Side-chain replacements in a minibinder against an SH3b domain-containing protein

Target, an SH3b domain-containing protein from Betaproteobacteria: MNWKNTTRQTLGTTVLCLAALAATAASAATQQMVSVKGSTLNMRSGPGTHTEVLWELKRGYPLKVLARKGRWLQVIDFEKDRGWVARSLTGSTPHHVVKSRVANMRSGPGTQHRIVGKVEYGEVLRTREKRADWVRVERDSGKIGWIAKRLLWGW

Starting binder: QKLSEAAIRQLKRIIKRLQRQIDVFEEEMSSSSSDEDAESEDDAESEARSQKQYQAAKSEYLSMLEILSQQ

Predicted complex (target, then binder):
């Protein structure tokens, strides 16, 4: 993609406004978050197992619920991909995904705390605790630390 | 070389996802990025992993664009 054809700056501003309006329109159905309960979950083009599989999502992957149709949830992920997932394969265990290129993991909630690790774009993390602008997360390895909330997506 | 309609749809989905990921990386790698908790310069291994992730996404994106152009 070349710079001349990108509408990223304009679309970014417009998309943020439209995304906020879309979330408000869906708020009559409550802005709920779910996560993948099993080892994998298919995100599909429509409600039903007869529909095309778009993505396969890993354990813990956080999703925002946009609508419900019977046993199916319409969802959106941190990359703005939309689809349908089987409700029975989702759970309420809170998780975050890293939406920045890199994020520091710290020993406590604040930049005064030492860095104990780094996480990268797309890493899925179990949420353990939230404070103001910081989230205490657990990696699949079992390592625990604090990450700035602005670098994460989920709950 | 002749892909089914379903394969073309999948190809376009992957291209779009990779484009968004690349845009995130390029924006944060620009000189205007100043978020101290979103930096990897103080950790060569982390910087190397992040750079490898970016280059892999870029390489895959370009490869898939080429495949699509042949359709």
């Amino acid at each position: 993609m070349n710079w001349k054809n990108t509408t990223r700056q304009t679309l970014g501003t417009t998309v943020l406004c439209l995304a906020a309006l879309a979330a408000t329109a869906a708020s009559a159905a409550t802005q709920q978050m779910v996560s993948v309960k099993g080892s994998t979950l298919n995100m599909r083009s429509g409600p039903g197992t007869h529909t095309e599989v778009l993505w396969e999502l890993k354990r813990g992957y956080p999703l925002k619920v946009l609508a419900r149709k019977g046993r199916w949830l319409q969802v959106i992920d941190f990359e703005k991909d939309r689809g349908w997932v089987a409700r029975s394969l989702t759970g309420s265990t809170p998780h975050h995904v890293v939406k920045s290129r890199v994020a520091n993991m710290r020993s406590g909630p604040g930049t005064q705390h030492r860095i104990v690790g780094k996480v990268e774009y797309g890493e899925v993390l179990r949420t353990r605790e939230k404070r103001a602008d910081w989230v205490r997360v657990e990696r699949d390895s079992g390592k625990i630390g604090w990450i700035a909330k602005r670098l994460l997506w989920g709950w | 070389q002749k892909l089914s309609e379903a394969a073309i749809r999948q190809l376009k989905r992957i291209i779009k996802r990779l484009q968004r990921q690349i845009d995130v990386f390029e924006e944060e790698m620009s000189s205007s990025s100043s978020d101290e908790d979103a930096e990897s310069e103080d950790d060569a291994e982390s910087e190397a992993r992040s750079q490898k992730q970016y280059q892999a996404a870029k390489s895959e994106y370009l490869s898939m664009l080429e495949i699509l152009s042949q359709q």

All structures and effects on binding are computed estimates, presumably reasonable but never measured.

1. The first candidate carried E28->Q + A57->F. Binder E28 lay against target S100 and R101, hydrogen-bonding to the latter's backbone, while A57 had no steady partner. The variant was predicted to gain affinity and became the template, the design on which further replacements were made. Q28 kept the old contacts and F57 reached target Y121. Added aromatic packing may have helped, although neither replacement was tested alone.

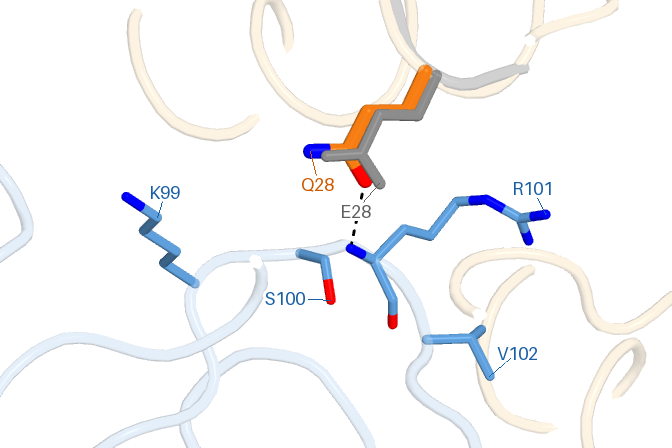
E28->Q beside target K99, S100, R101 and V102, with the old side chain gray, the new one orange and target residues blue. These views use one predicted model apiece and draw its polar contacts as dashes; a bond that most other predictions lack is treated as absent in the text.

2. F25->L + A38->V + R49->Y altered residues that touched target R101 and Y121, L151, and E120, respectively. The combination severely compromised predicted affinity and was dropped. No reliable binding arrangement emerged, so the loss of the F25 ring or of the R49 salt bridge could only be suspected as the cause.

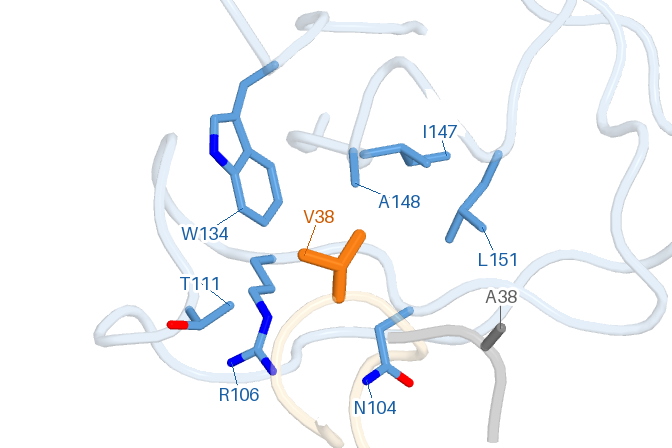
A38->V laid onto the template's pose, near target N104, W134, I147 and L151.

3. In R20->S + D43->E, the original arginine bonded to the backbone of target E79 and paired with target D81, while the aspartate rested against target K118. Carrying both replacements, the binder was predicted to be far weaker than the template. It could not be placed with confidence, perhaps because serine was too short and lacked the charge to hold the acidic patch.

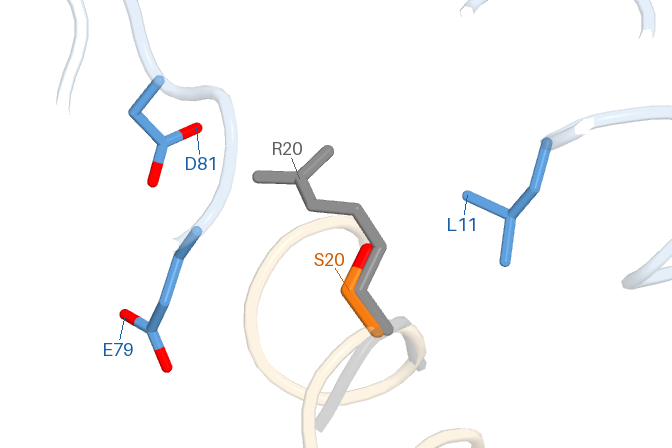
R20->S laid onto the template's pose, near target L11, E79 and D81.

4. Next came Q21->R + E36->P + A38->Q. Binder Q21 had contacted target E79 and Y121, the E36 backbone had bonded to target N104, and A38 had touched target L151. The takeaway was that modelled binding improved, and this candidate became the template. In a shifted pose, R21 formed a salt bridge with target E79, and binder R13 gained one with target E52. P36 and Q38 made little contact, so charge pairing was a plausible reason, though either might have helped reposition the second helix.

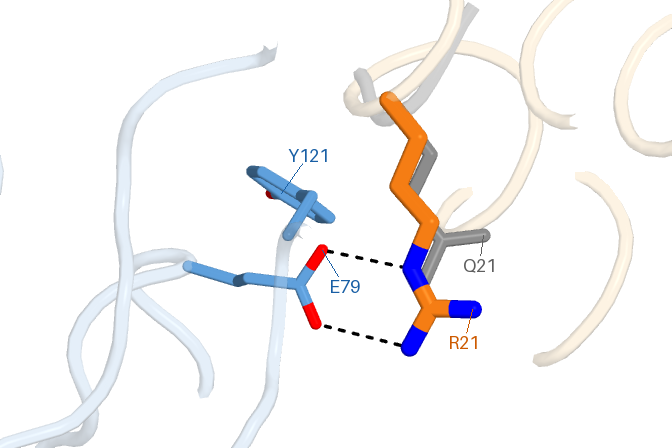
Q21->R beside target E79 and Y121.

5. Q28->D + S50->A changed two residues that hydrogen-bonded to target R101, with Q28 also reaching the backbone of target K99. The variant was expected to lose affinity and was set aside. D28 gained a salt bridge to target R101 but lost the K99 bond, and A50 kept only its packing. The new charge pair apparently did not repay the lost hydrogen bonds.

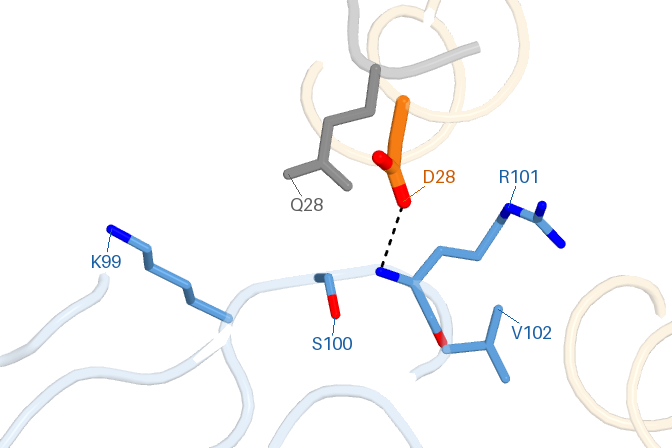
Q28->D beside target K99, S100, R101 and V102.

6. Before M29->F + E39->P, the methionine leaned on target R101 and the glutamate had no lasting contact. The pair compromised computed affinity relative to the template. F29 still met target R101, and P39 settled against target V102, N104 and K118. Nearby backbone bonds were rearranged, but the contacts gave no clear explanation.

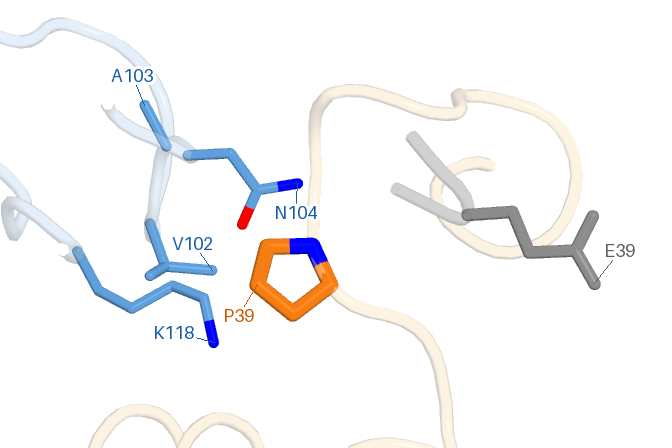
E39->P near target V102, N104 and K118, with the template laid onto the new pose.

7. R17->F + F25->H replaced an arginine that lay on target W55 and paired with target E79 and D81, and a phenylalanine touching target R101 and Y121. With these replacements, the binder was modelled as much weaker than the template. The pose shifted: F17 touched target W3, R8, Q9 and W55, while H25 kept only target R101. The extra packing probably could not make up for two salt bridges and an aromatic contact.

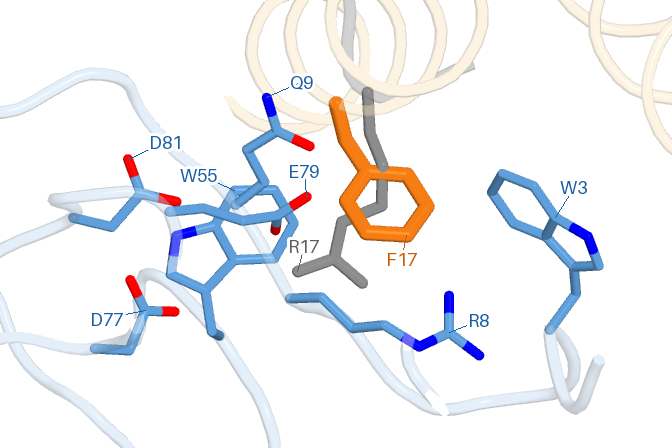
R17->F among target W3, R8, Q9, W55, E79 and D81.

8. R9->M + R17->K + R20->K exchanged three arginines, the first paired with target E52 and the others with the target's E79 and D81 patch. Here predicted binding deteriorated. Both lysines preserved the arginines' contacts, whereas M9 found no steady partner. The missing salt bridge was a likely cause, although lysine's more limited hydrogen bonding could also have mattered.

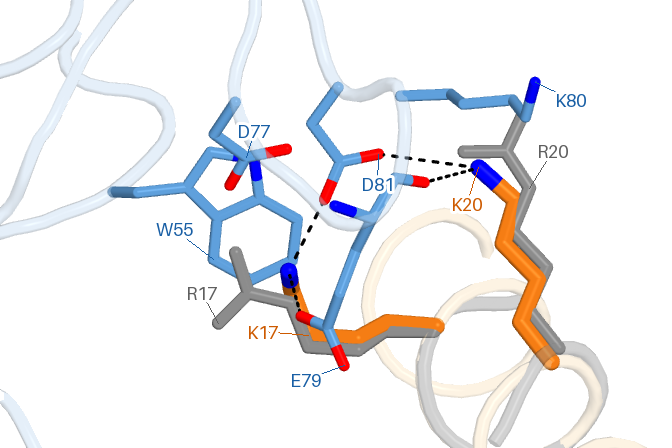
R17->K + R20->K beside target W55, E79 and D81.

9. In E39->P + S46->G, the glutamate had no regular partner, while the serine touched target V102 and hydrogen-bonded to target N104 and K118. The variant was predicted to roughly keep the affinity of the template, which stayed in place. P39 met target R101 and V102, and G46 made only faint contact. Either the serine's bonds were dispensable or proline offset their loss. This tolerance of P39 cast suspicion on F29 in candidate 6.

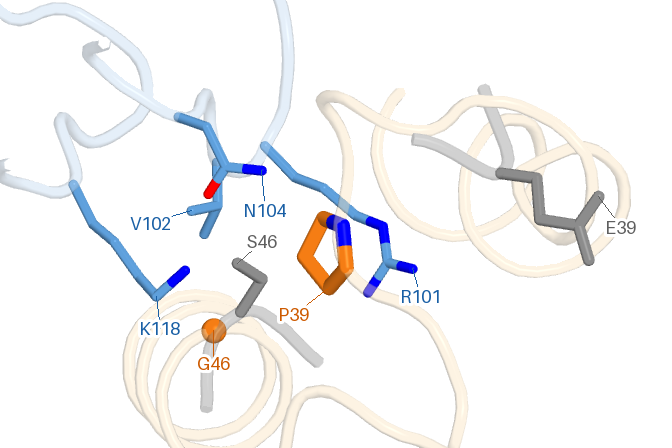
E39->P + S46->G beside target R101, V102, N104 and K118.

10. R20->F + R21->E replaced arginines that formed salt bridges with target D81 and E79, respectively. The change sharply compromised expected affinity, and no trustworthy pose was found. Removing two positive charges and adding a negative one presumably made this face a poor match for the acidic patch.

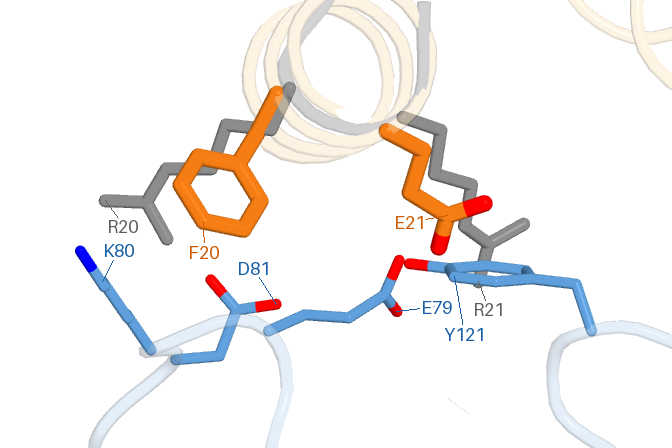
R20->F + R21->E laid onto the template's pose, near target E79, D81 and Y121.

11. E45->Q + F57->L altered the third helix, where E45 rested on target K118 and F57 on target Y121. Carrying them, the binder was predicted to be weaker than the template. Q45 only grazed its partner, L57 had none, and in the shifted pose binder R17 lost both salt bridges. This fitted a steadying role for the F57 ring, though the lost charge at position 45 may have contributed.

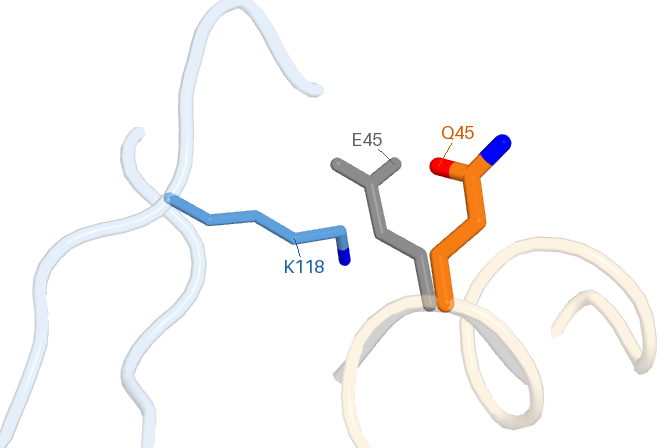
E45->Q beside target K118.

12. R21->Y + F25->W changed two neighbors of target Y121, of which R21 also paired with target E79 and F25 touched target R101. The computed result was that binding deteriorated greatly. The binder adopted a different pose, with Y21 on target Y121 and W25 on target R101 alone. The lost salt bridge and the bulk of the new rings may both have disfavored the earlier fit.

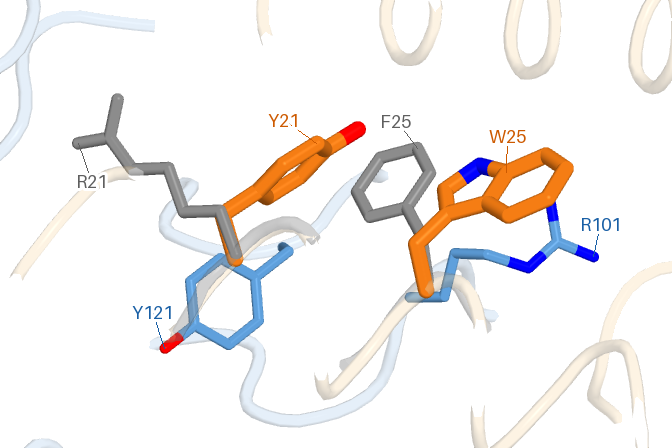
R21->Y + F25->W near target R101 and Y121, with the template laid onto the new pose.

13. D37->N + E41->S lay in the second helix, where D37 contacted target R150, and E41 bonded to target N104 and touched target L151. The variant was expected to bind about as well as the template, which was retained. N37 kept its backbone bond, and S41 merely brushed target V102. Binder E39 picked up target N104 and R106, suggesting that this acidic stretch could trade partners.

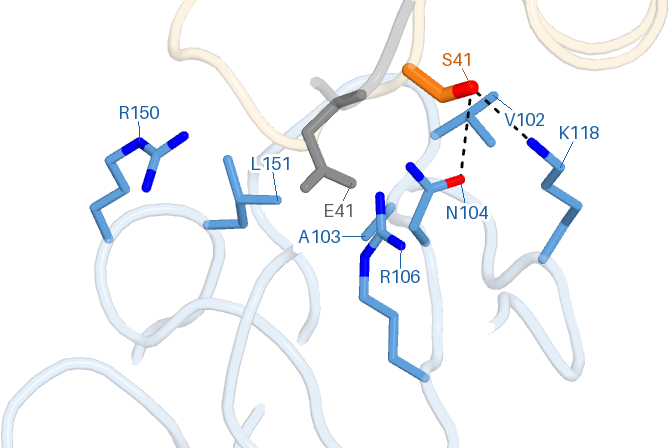
E41->S near target V102, N104, R106 and L151.

14. E41->M + D43->I + S50->Q replaced hydrogen-bonding partners of target N104 and R101, along with the aspartate paired with target K118. The set heavily compromised predicted affinity. In a shifted pose, Q50 still bonded to target R101, M41 skimmed target I115, and I43 had no steady contact. Since position 41 had tolerated serine, the lost D43 salt bridge was the likelier cause.

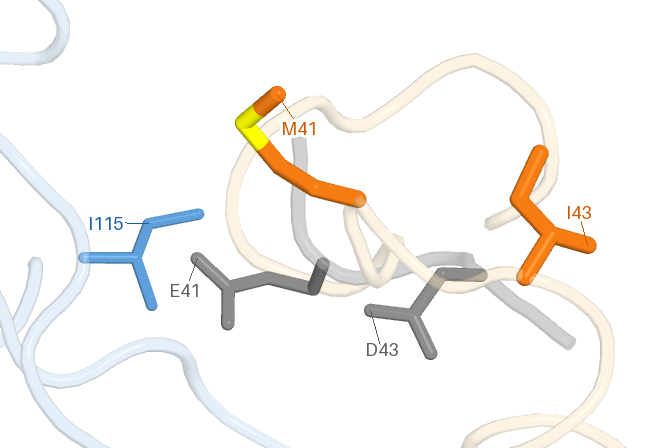
E41->M + D43->I near target I115, with the template laid onto the new pose.

15. In R9->V + R20->E + M29->Q, the arginines had paired with target E52 and D81, and the methionine had touched target R101. So altered, the binder was computed to be far weaker than the template. The pose shifted and Q29 kept its contact, but V9 had none and E20 scarcely reached target E79. Lost salt bridges, including that of binder R13, and repulsion between acids probably acted together.

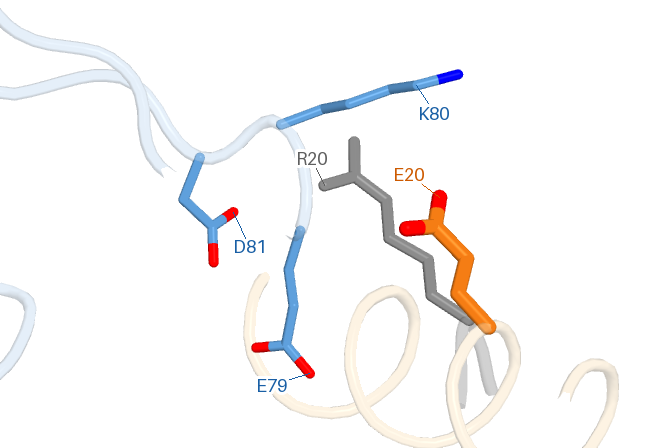
R20->E beside target E79, K80 and D81.

16. F25->M + D43->L replaced the ring lying against target R101 and Y121 and the acid paired with target K118. The upshot was a steep decline in predicted binding. M25 retained both partners, while L43 held none. This again implicated the D43 salt bridge, although flexible methionine may also have been a poor substitute for a flat ring.

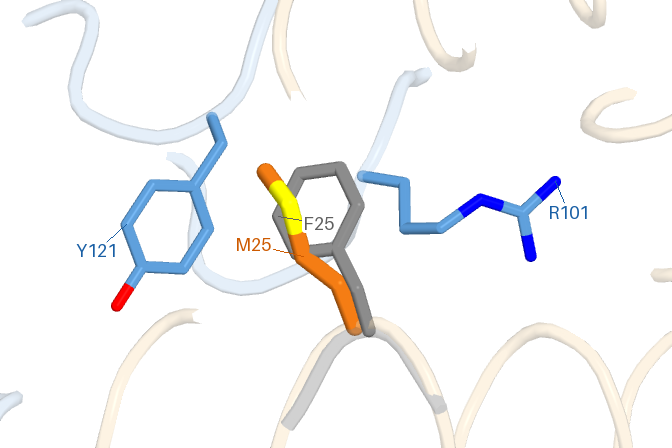
F25->M beside target R101 and Y121.

17. E41->R + S50->G changed residues hydrogen-bonded to target N104 and R101, respectively. The variant was predicted to keep about the same affinity, and the template stood. Both new residues made only glancing contact, but binder E39 again engaged target N104 and R106, possibly compensating. The S50 hydroxyl thus seemed dispensable, pointing to D28 as the likelier liability in candidate 5.

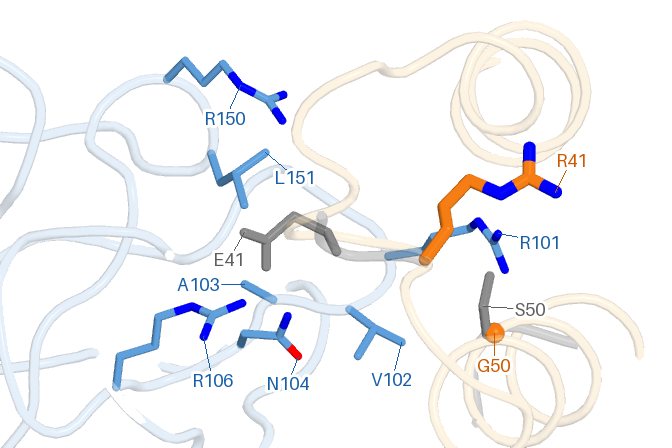
E41->R + S50->G near target R101, V102, N104 and R106.

18. Before I14->V + Q38->W + E41->T, the isoleucine sat against target W55, the glutamine grazed target V102 and R150, and the glutamate bonded to target N104. The combination compromised modelled affinity. The pose shifted, with V14 still on target W55, W38 hardly engaged and T41 unpartnered. Looser packing by valine or unused tryptophan bulk might have been responsible, but the contacts did not settle it.

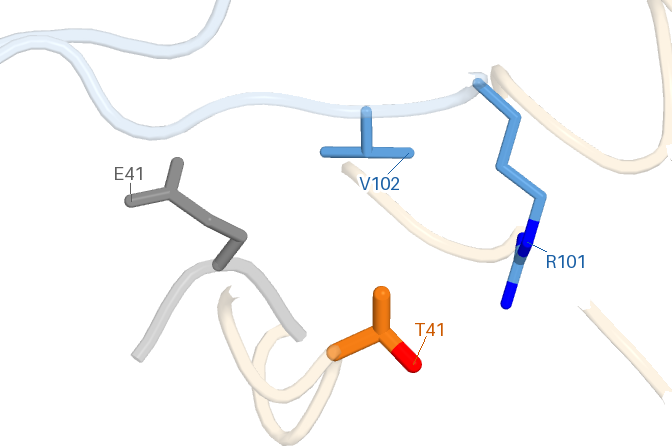
E41->T near target R101 and V102, with the template laid onto the new pose.

19. R17->Y + F57->P replaced the arginine contacting target W55, E79 and D81 and the phenylalanine on target Y121. Carrying this pair, the binder was predicted to be far weaker than the template, and no dependable complex emerged. Tyrosine could not supply the salt bridges, and proline may have distorted the third helix.

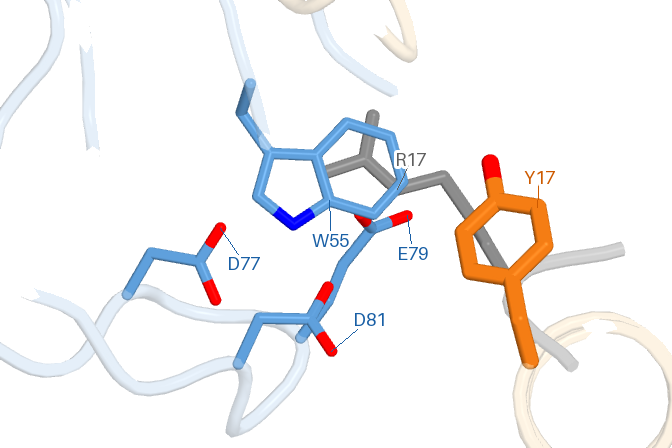
R17->Y beside target W55, D77, E79 and D81.

The best design overall was candidate 4, which carried E28->Q + A57->F and Q21->R + E36->P + A38->Q and was predicted to bind far better than the starting binder.

Final binder: QKLSEAAIRQLKRIIKRLQRRIDVFEEQMSSSSSDPDQESEDDAESEARSQKQYQAFKSEYLSMLEILSQQ

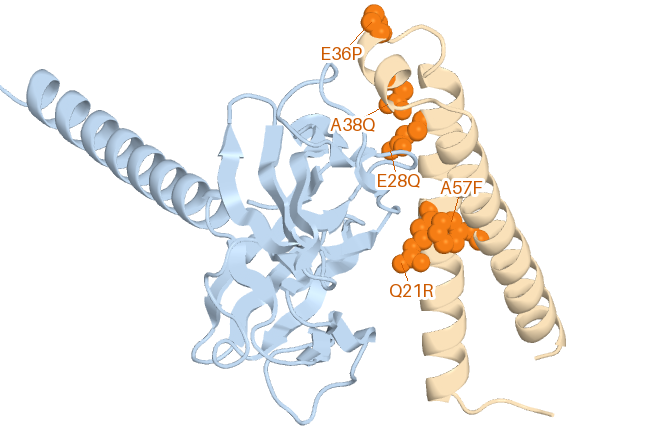
The final complex, with the target pale blue, the binder pale orange and side chains differing from the start as orange spheres.

The predictions favored a positively charged first helix, with binder R9 and R13 facing target E52, and R17, R20 and R21 facing the target's E79 and D81 patch. They also favored isoleucine at 14 against target W55, phenylalanines at 25 and 57 against target Y121, glutamine at 28 and methionine at 29 beside target R101, and aspartate at 43 opposite target K118. Binder positions 37, 39, 41, 46 and 50 accepted some changes without predicted gain or loss.

Because replacements always came in groups, each position's role remained an inference. The changes to avoid, going by the largest predicted losses, were removing or reversing the positive charge at binder positions 17, 20 and 21, replacing F25, and putting a hydrophobic side chain at 43.